Researcher: The target is a RimJ/RimL family protein N-acetyltransferase from Stella.

Target sequence: MPQPELLTSRLRLRIRTLADVEPMVAMDTDPEVRRFLGPVDPDEHRAQVTAHITDGEPDFWAIERRERPGLIGLATIRPRPDGLGNQVTWRLAREAWGEGLATEAAAALVRHAEATPGYGPLVAIIDPGNAASIAVARRIGMVPIGEGVFYGGPRILYGFAPTAATDQSP

Starting binder sequence: SDEAELAAEIQRYAVERVARKKEHPDEPTPTLSEVFEMFLPGVRVNFPGLSDRALRNILEMNLPPAQ

The two are predicted to dock like this:
């Protein structure tokens, strides 16, 4: 069964198709979008995106505006091979920045994961200099839960606090 | 698990690659495809049940992007 479409007030998060390949490459070769991800080779990235789509990799959502179709971003949930949990990611093409849309998309993924049996704990792994992504993580209710070396360098781990019965600060 | 052990090995490689790039910034960084081919022979021997797709996913989730 295909993954569900997720709807918010302004966004549709949907399965990608091959029509999304070139918009993905355009977004992901923008140096400002890649600031904390590092540069990519466009041809290798095109092949990787195409493979993820043709292989039907689960839990990759094209982000698009409900009023104007066309990919403006990507949101994912991927189980980590190191056992840390399910890593959530979000990013938008530069033209979509500054409107709160990353928070809206990330919140939709969190709600979906909370409503879906079988997801383990959610984590985000964020470069300490990436203030925009840290702000999104905090706005969707994540807190810092640790630090570590990921992708060859230091990162902050974000996750969700234990249940309300375990910790309620004023 | 076998995937967690392989992920740890790939993470050590990632740390070394970042350090090497700082020391030799004009050296080309291997592509994901090149790193996949580097790891594949050992993976076939040491992790025979691991699919090519799973190896690619572990590399994606543990390697820094090319710089």
């Amino acid at each position: 069964m295909p993954q569900p479409e997720l709807l918010t007030s302004r966004l549709r998060l949907r399965i990608r198709t091959l029509a999304d390949v070139e918009p993905m490459v355009a977004m992901d070769t923008d140096p400002e979008v890649r600031r904390f991800l590092g540069p990519v080779d466009p041809d290798e990235h095109r092949a990787q995106v195409t493979a993820h789509i043709t292989d039907g990799e689960p839990d990759f959502w094209a982000i698009e505006r409900r009023e104007r179709p066309g990919l403006i971003g990507l949101a994912t949930i991927r189980p980590r091979p190191d056992g840390l949990g399910n890593q959530v990611t979000w990013r938008l093409a530069r033209e979509a920045w500054g409107e709160g849309l990353a928070t809206e998309a990330a919140a939709a993924l969190v709600r979906h994961a909370e409503a879906t049996p079988g997801y383990g704990p959610l984590v985000a792994i964020i470069d300490p200099g990436n203030a925009a992504s840290i702000a999104v993580a905090r706005r969707i209710g994540m807190v810092p839960i640790g630090e570590g070396v990921f992708y060859g360098g230091p990162r902050i781990l974000y996750g969700f606090a234990p249940t309300a019965a375990t910790d309620q600060s004023p | 698990s076998d995937e967690a052990e392989l992920a740890a090995e790939i993470q050590r490689y990632a740390v070394e690659r970042v350090a090497r790039k700082k020391e030799h910034p004009d050296e080309p960084t291997p592509t994901l495809s090149e790193v996949f081919e580097m790891f594949l022979p050992g993976v076939r021997v040491n992790f025979p049940g691991l699919s090519d797709r799973a190896l690619r996913n572990i590399l994606e989730m543990n390697l820094p992007p090319a710089q």

Modeller: Every structure and every change in binding here is a computed prediction, with no measurement behind it.

Researcher: What happens when the binder takes the swaps S33H and M61Q?

Modeller: That design is predicted to bind far worse, so the starting sequence remains the working design. Binder S33 hydrogen-bonds through its backbone to target E44, while binder M61 lies against target R78, P79, R80, P81 and Q87. The variant has no reliable placement on the target. A more polar side chain may suit that broad patch less well, but either swap could be responsible.

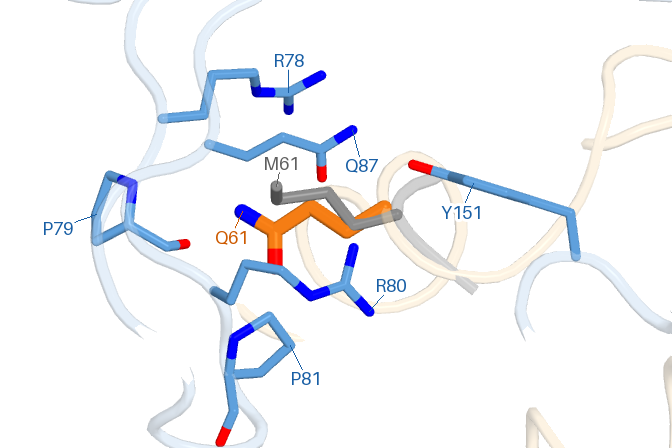
M61Q overlaid on the earlier pose near target R78 to P81, with the old side chain gray, the new one orange and target residues blue. Here and below, any dashes link polar atoms that lie close in one sampled model; a bond that most other predictions lack is treated as absent in the text.

Researcher: How about Q11L with R53Y?

Modeller: The pair underperforms badly in silico. Binder Q11, in helix 1, hydrogen-bonds to the backbone of target V149, and binder R53, in helix 3, forms a salt bridge with target E57. Leucine cannot make that side-chain bond and tyrosine lacks the positive charge, which may be why no convincing complex emerges.

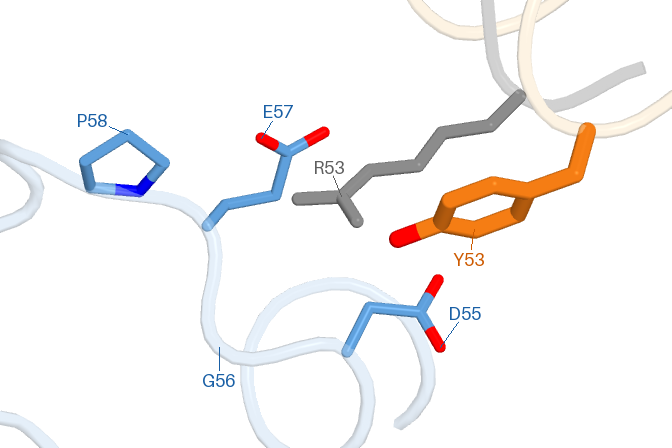
R53Y overlaid on the earlier pose beside target D55, G56, E57 and P58.

Researcher: And T31V together with E60Q?

Modeller: This design is inferior by the score. Binder T31 rests against target E44, while binder E60 hydrogen-bonds to target Q48 and H52 and pairs with the charge of target R78. Glutamine keeps the shape of glutamate without its charge, a plausible cost. However, the new binding geometry is uncertain, and T31V may contribute.

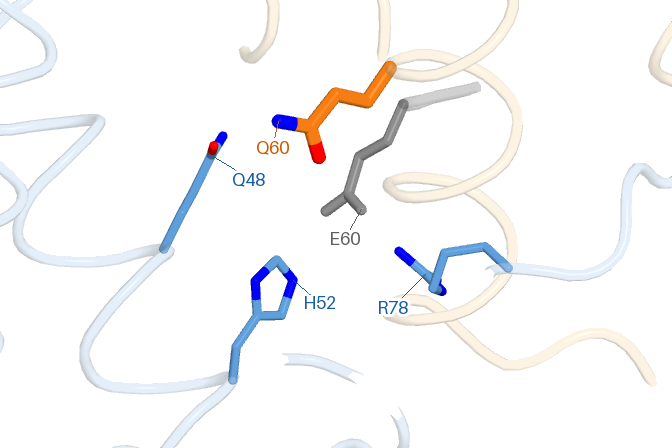
E60Q with target Q48, H52 and R78.

Researcher: What do A7G and L63R do?

Modeller: They are predicted to diminish binding sharply. Binder A7 sits against target P81, and binder L63, in the loop after helix 3, only grazes target Y151. Glycine removes the contacting methyl group and tends to loosen helices, while arginine puts a charge where a hydrophobic group was. Either could matter, as the variant cannot be placed with confidence.

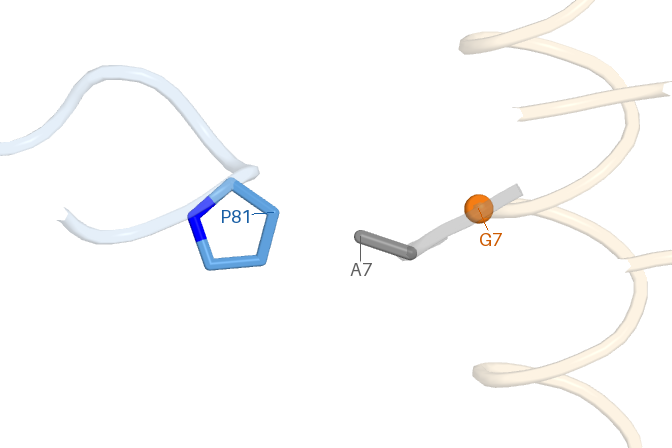
A7G overlaid on the earlier pose next to target P81.

Researcher: What about L32V, N62T and Q67R together?

Modeller: That combination is predicted to bind better and becomes the working design. Binder V32 keeps the backbone hydrogen bond to target E44. Binder T62 gives up the asparagine's hydrogen bond to target R80, and binder R67 only brushes target P39, where glutamine packed against it. Binder P64 also loses its packing on target Y151. These contacts don't explain the gain, and no single swap can take the credit.

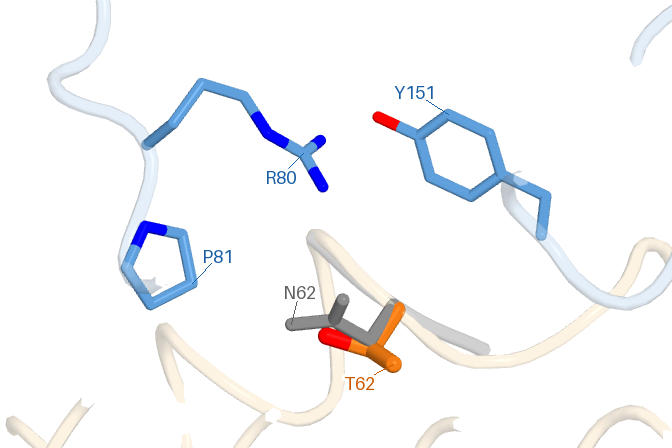
N62T with target R80, P81 and Y151.

Researcher: How does A66L fare on that background?

Modeller: It underperforms in silico, so alanine stays. Binder A66, in the C-terminal tail, lightly touches target L37, G38 and P39. Leucine makes equally faint contact with target L37, P39 and V40, so it seems to add hydrophobic bulk without finding anywhere to bury it.

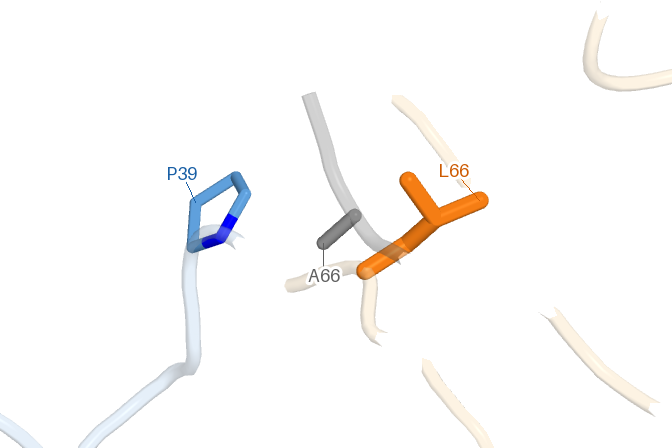
A66L beside target P39.

Researcher: What comes of V32S and N57Y?

Modeller: Predicted binding is much worse. Binder V32 bonds to target E44 through its backbone, and binder N57 hydrogen-bonds to target R78. The variant has no dependable bound arrangement. Tyrosine may be too large to reproduce the asparagine's bond, or serine may support helix 2 less well.

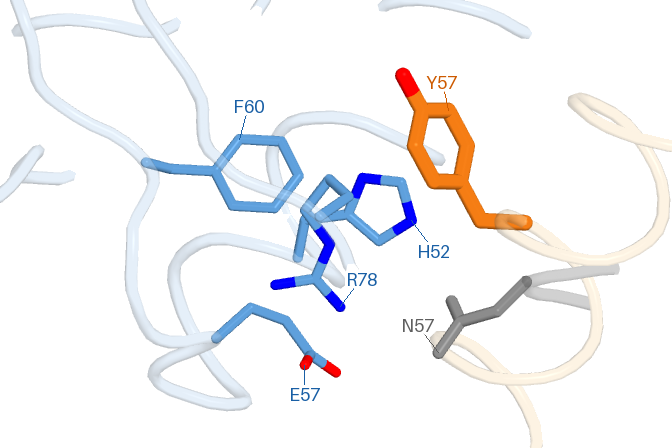
N57Y among target H52, E57, F60 and R78.

Researcher: And M61F with P65N?

Modeller: This design is superior by the score, and both swaps enter the working design. Binder F61 covers target R78, R80, P81 and Q87, though it lacks methionine's contact with target P79 and backbone bond to target R80. Binder P65 lay against target L37, whereas N65 skims target R34, P39 and V40.

Elsewhere, binder P64 regains target Y151 and binder A7 leaves target P81. Binder Q11 gains packing on target F150 and moves its hydrogen bond from the backbone of target V149 to that of G152. With so much shifting, the gain cannot be assigned to either swap.

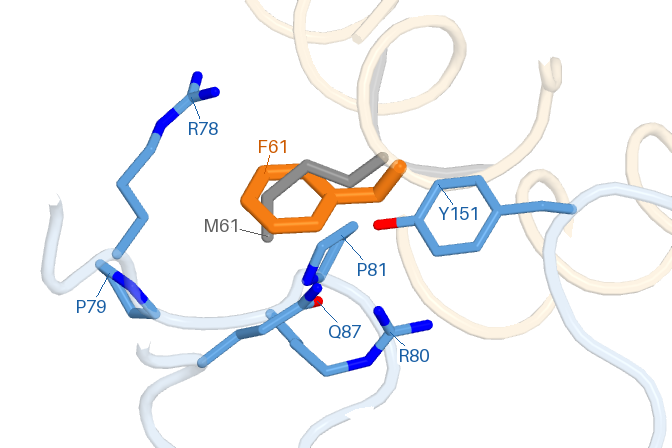
M61F with target R78 to P81, Q87 and Y151.

Researcher: What is the effect of F61Q and R67V?

Modeller: They are predicted to diminish binding and are not kept. Binder Q61 still meets target R78 and P81 and adds hydrogen bonds to target P79 and R80, but it no longer packs against target R80 or Q87. Binder R67 had a backbone bond to target R34 and lay against target L37 and Y151; valine moves over to target H45 and Q48. Binder A66 loses its backbone bond to target Q48 too. Reduced packing or the displaced tail could outweigh the new bonds.

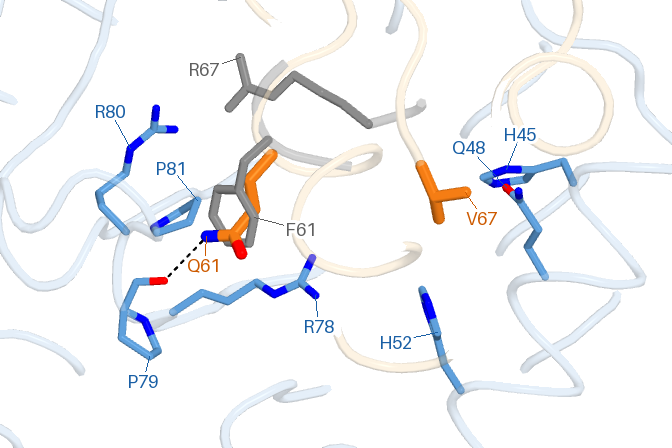
F61Q and R67V with target H45, Q48, H52 and R78 to P81.

Researcher: How about E3D and S33L?

Modeller: The design is far inferior by the score. Binder E3 hardly reaches target P81, but binder S33 hydrogen-bonds to target E44. Leucine has no hydroxyl to offer that carboxylate, making it the likelier culprit, although the swaps are not separated and no trustworthy pose is available.

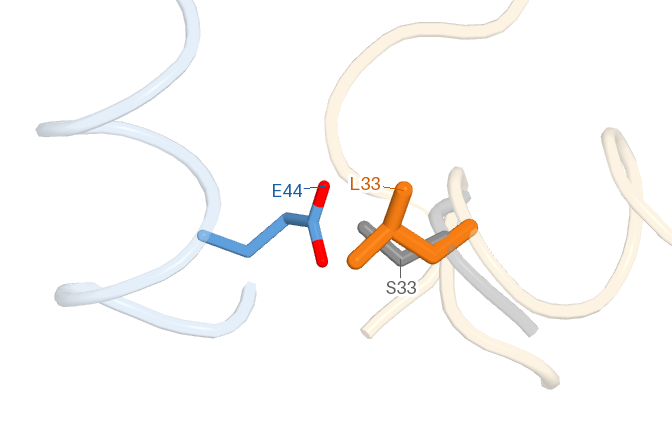
S33L overlaid on the earlier pose beside target E44.

Researcher: What does A4I do alone?

Modeller: It is predicted to bind far worse. Binder A4 makes only glancing contact with target P81 and D82, and with isoleucine the binder finds no clear position. A bulky, beta-branched side chain may crowd this edge of the interface or suit helix 1 less well than alanine.

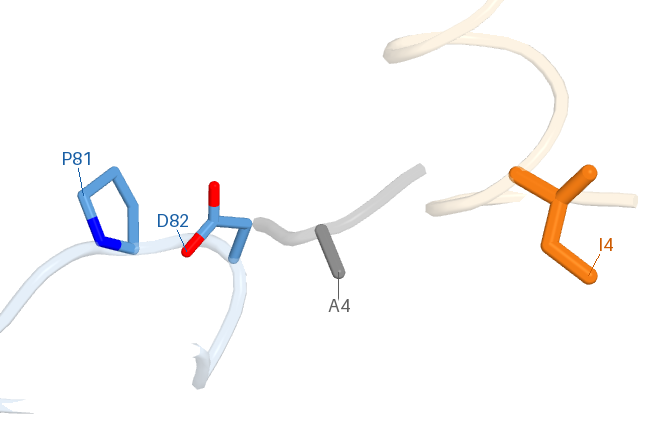
A4I overlaid on the earlier pose near target P81 and D82.

Researcher: And F61W?

Modeller: Tryptophan underperforms phenylalanine in silico. Binder W61 retains target R78, R80, P81 and Q87 and adds target P79, but binder I58 loses its packing against target P81. The larger ring may gain its own contact at a neighbour's expense.

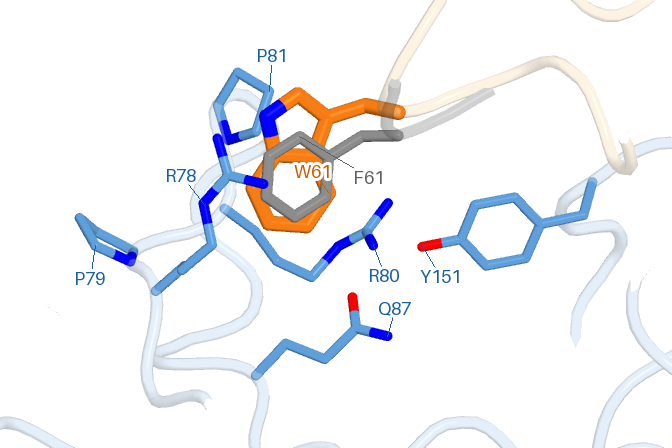
F61W against target R78 to P81, Q87 and Y151.

Researcher: What happens with T62F?

Modeller: It is predicted to diminish binding greatly. Binder T62, at the end of helix 3, just brushes target Y151 and G152, and the phenylalanine variant yields no credible complex. There may be too little room for a ring here, since light contact need not mean an empty pocket.

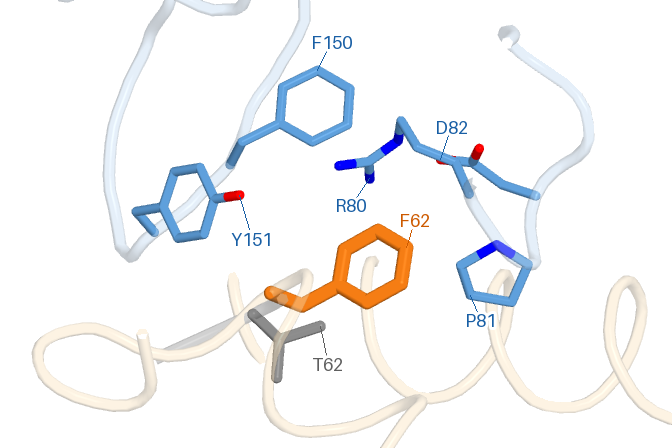
T62F with target R80, P81, D82, F150 and Y151.

Researcher: How do V15S, L63Q and R67Q fare together?

Modeller: They underperform by a wide margin in silico, leaving the working design unchanged. Binder V15 rests on target G152, binder L63 grazes target Y151, and binder R67 contacts target R34, L37 and Y151. The variant's placement is uncertain. Making two hydrophobic side chains polar might weaken the interface or the binder's own fold.

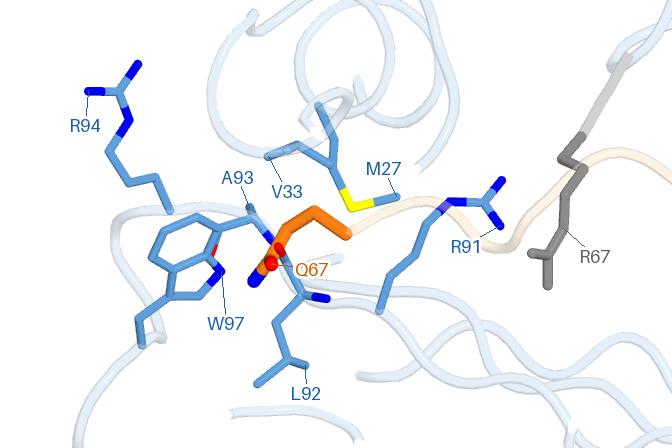
R67Q overlaid on the earlier pose, with target M27, V33, R91 to R94 and W97.

Researcher: What about R67Q by itself?

Modeller: Alone, it is predicted to boost binding, and it joins the working design. Binder Q67 keeps the backbone bond to target R34 and the packing on target L37 and Y151, so the contacts don't account for the gain. The result does suggest that the previous design suffers from V15S, L63Q or both.

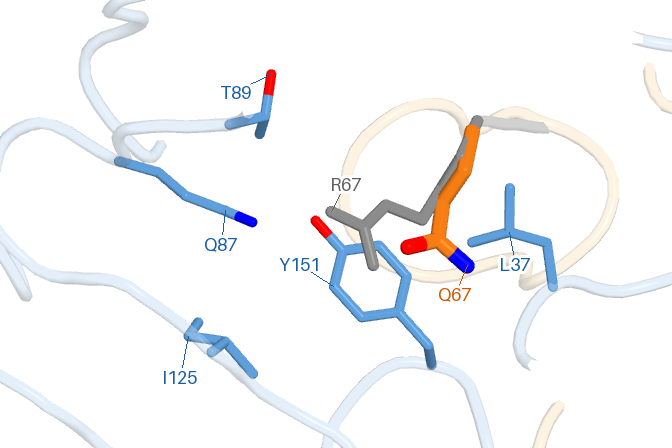
R67Q with target L37, Q87, T89, I125 and Y151.

Researcher: How does E60N compare?

Modeller: It is predicted to bind worse, so glutamate stays. Binder E60 hydrogen-bonds to target H52 and forms a salt bridge with target R78, whereas the shorter, neutral asparagine scarcely reaches target Q48, R78 and Y151. The salt bridge from binder R53 to target E57 also goes, as does the backbone bond from binder A66 to target Q48. Together with the design containing E60Q, this suggests that the negative charge matters.

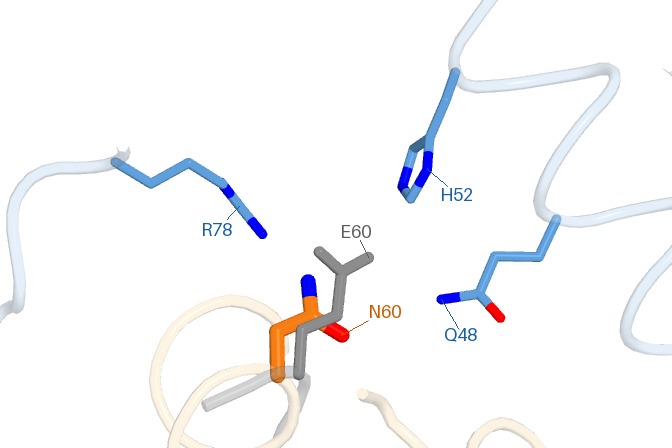
E60N beside target Q48, H52 and R78.

Researcher: What do R17L and F61M give?

Modeller: That pair outperforms the working design in silico and is carried forward. Binder position 17 has no consistent target contact as either residue. Binder F61 now packs only on target R78, R80 and P81, while methionine adds target P79 and Q87 and a backbone bond to target R80. Binder A7 regains target P81, binder E60 packs against target Q48, and binder N65 gains a backbone bond to target R34. Flexible methionine may follow this surface better than a rigid ring, though R17L could help through the binder's fold.

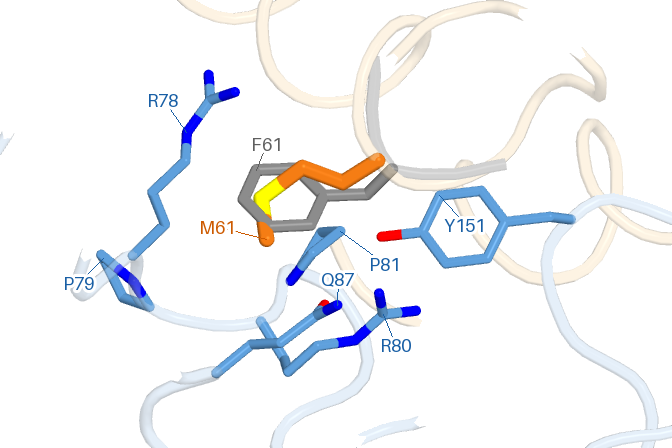
F61M with target R78 to P81, Q87 and Y151.

Researcher: And V15H, S33Y and L63W?

Modeller: By the score, that design is markedly inferior. Binder H15 lies on target V149, where valine met target G152. Binder Y33 packs against target E44 but loses serine's hydrogen bonds to it, although binder T31 picks one up. Binder W63, like leucine, only skims target Y151. The lost bonds and shifted packing are plausible causes, but their shares are unknown.

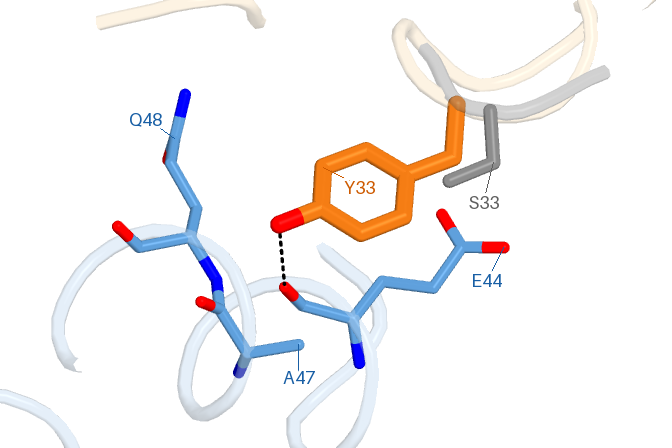
S33Y near target E44, A47 and Q48.

Researcher: Which design is best overall?

Modeller: The one that adds R17L and F61M, which is predicted to bind far better than the start. Its net swaps are R17L, L32V, N62T and P65N, because positions 61 and 67 return to their original residues.

Final binder sequence: SDEAELAAEIQRYAVELVARKKEHPDEPTPTVSEVFEMFLPGVRVNFPGLSDRALRNILEMTLPNAQ

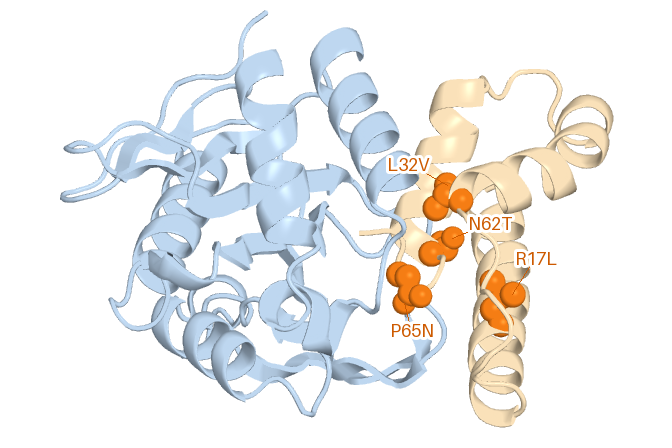
The whole final complex, with the target pale blue, the binder pale orange and side chains that differ from the start as orange spheres.

Researcher: What does this target want from a binder?

Modeller: The predictions favor an interface centred on binder helix 3. A flexible, hydrophobic M61 spreads over target R78 to P81 and Q87, with binder I58 against target P81. Beside them, complementary polar groups pair up: acidic binder E60 with target Q48, H52 and R78, binder N57 with target R78, and basic binder R53 with target E57.

On helix 1, they favor a small A7 against target P81, a hydrogen-bonding Q11 along target V149 to G152, and compact, hydrophobic V15 and V18 over target G152. On helix 2, the small hydroxyl side chain of S33 suits target E44. The binder's tail adds backbone bonds to target R34 and Q48, with its neutral Q67 against target L37 and Y151.

The clearest things to avoid, from single swaps, are added bulk at binder positions 4, 62 and 66, tryptophan at 61, and a shorter, uncharged residue at 60. Designs that put large side chains at 33 or 57, or replace A7, Q11, V15, R53 or L63, are also predicted to bind much worse, though those swaps always come with others and their individual effects remain uncertain.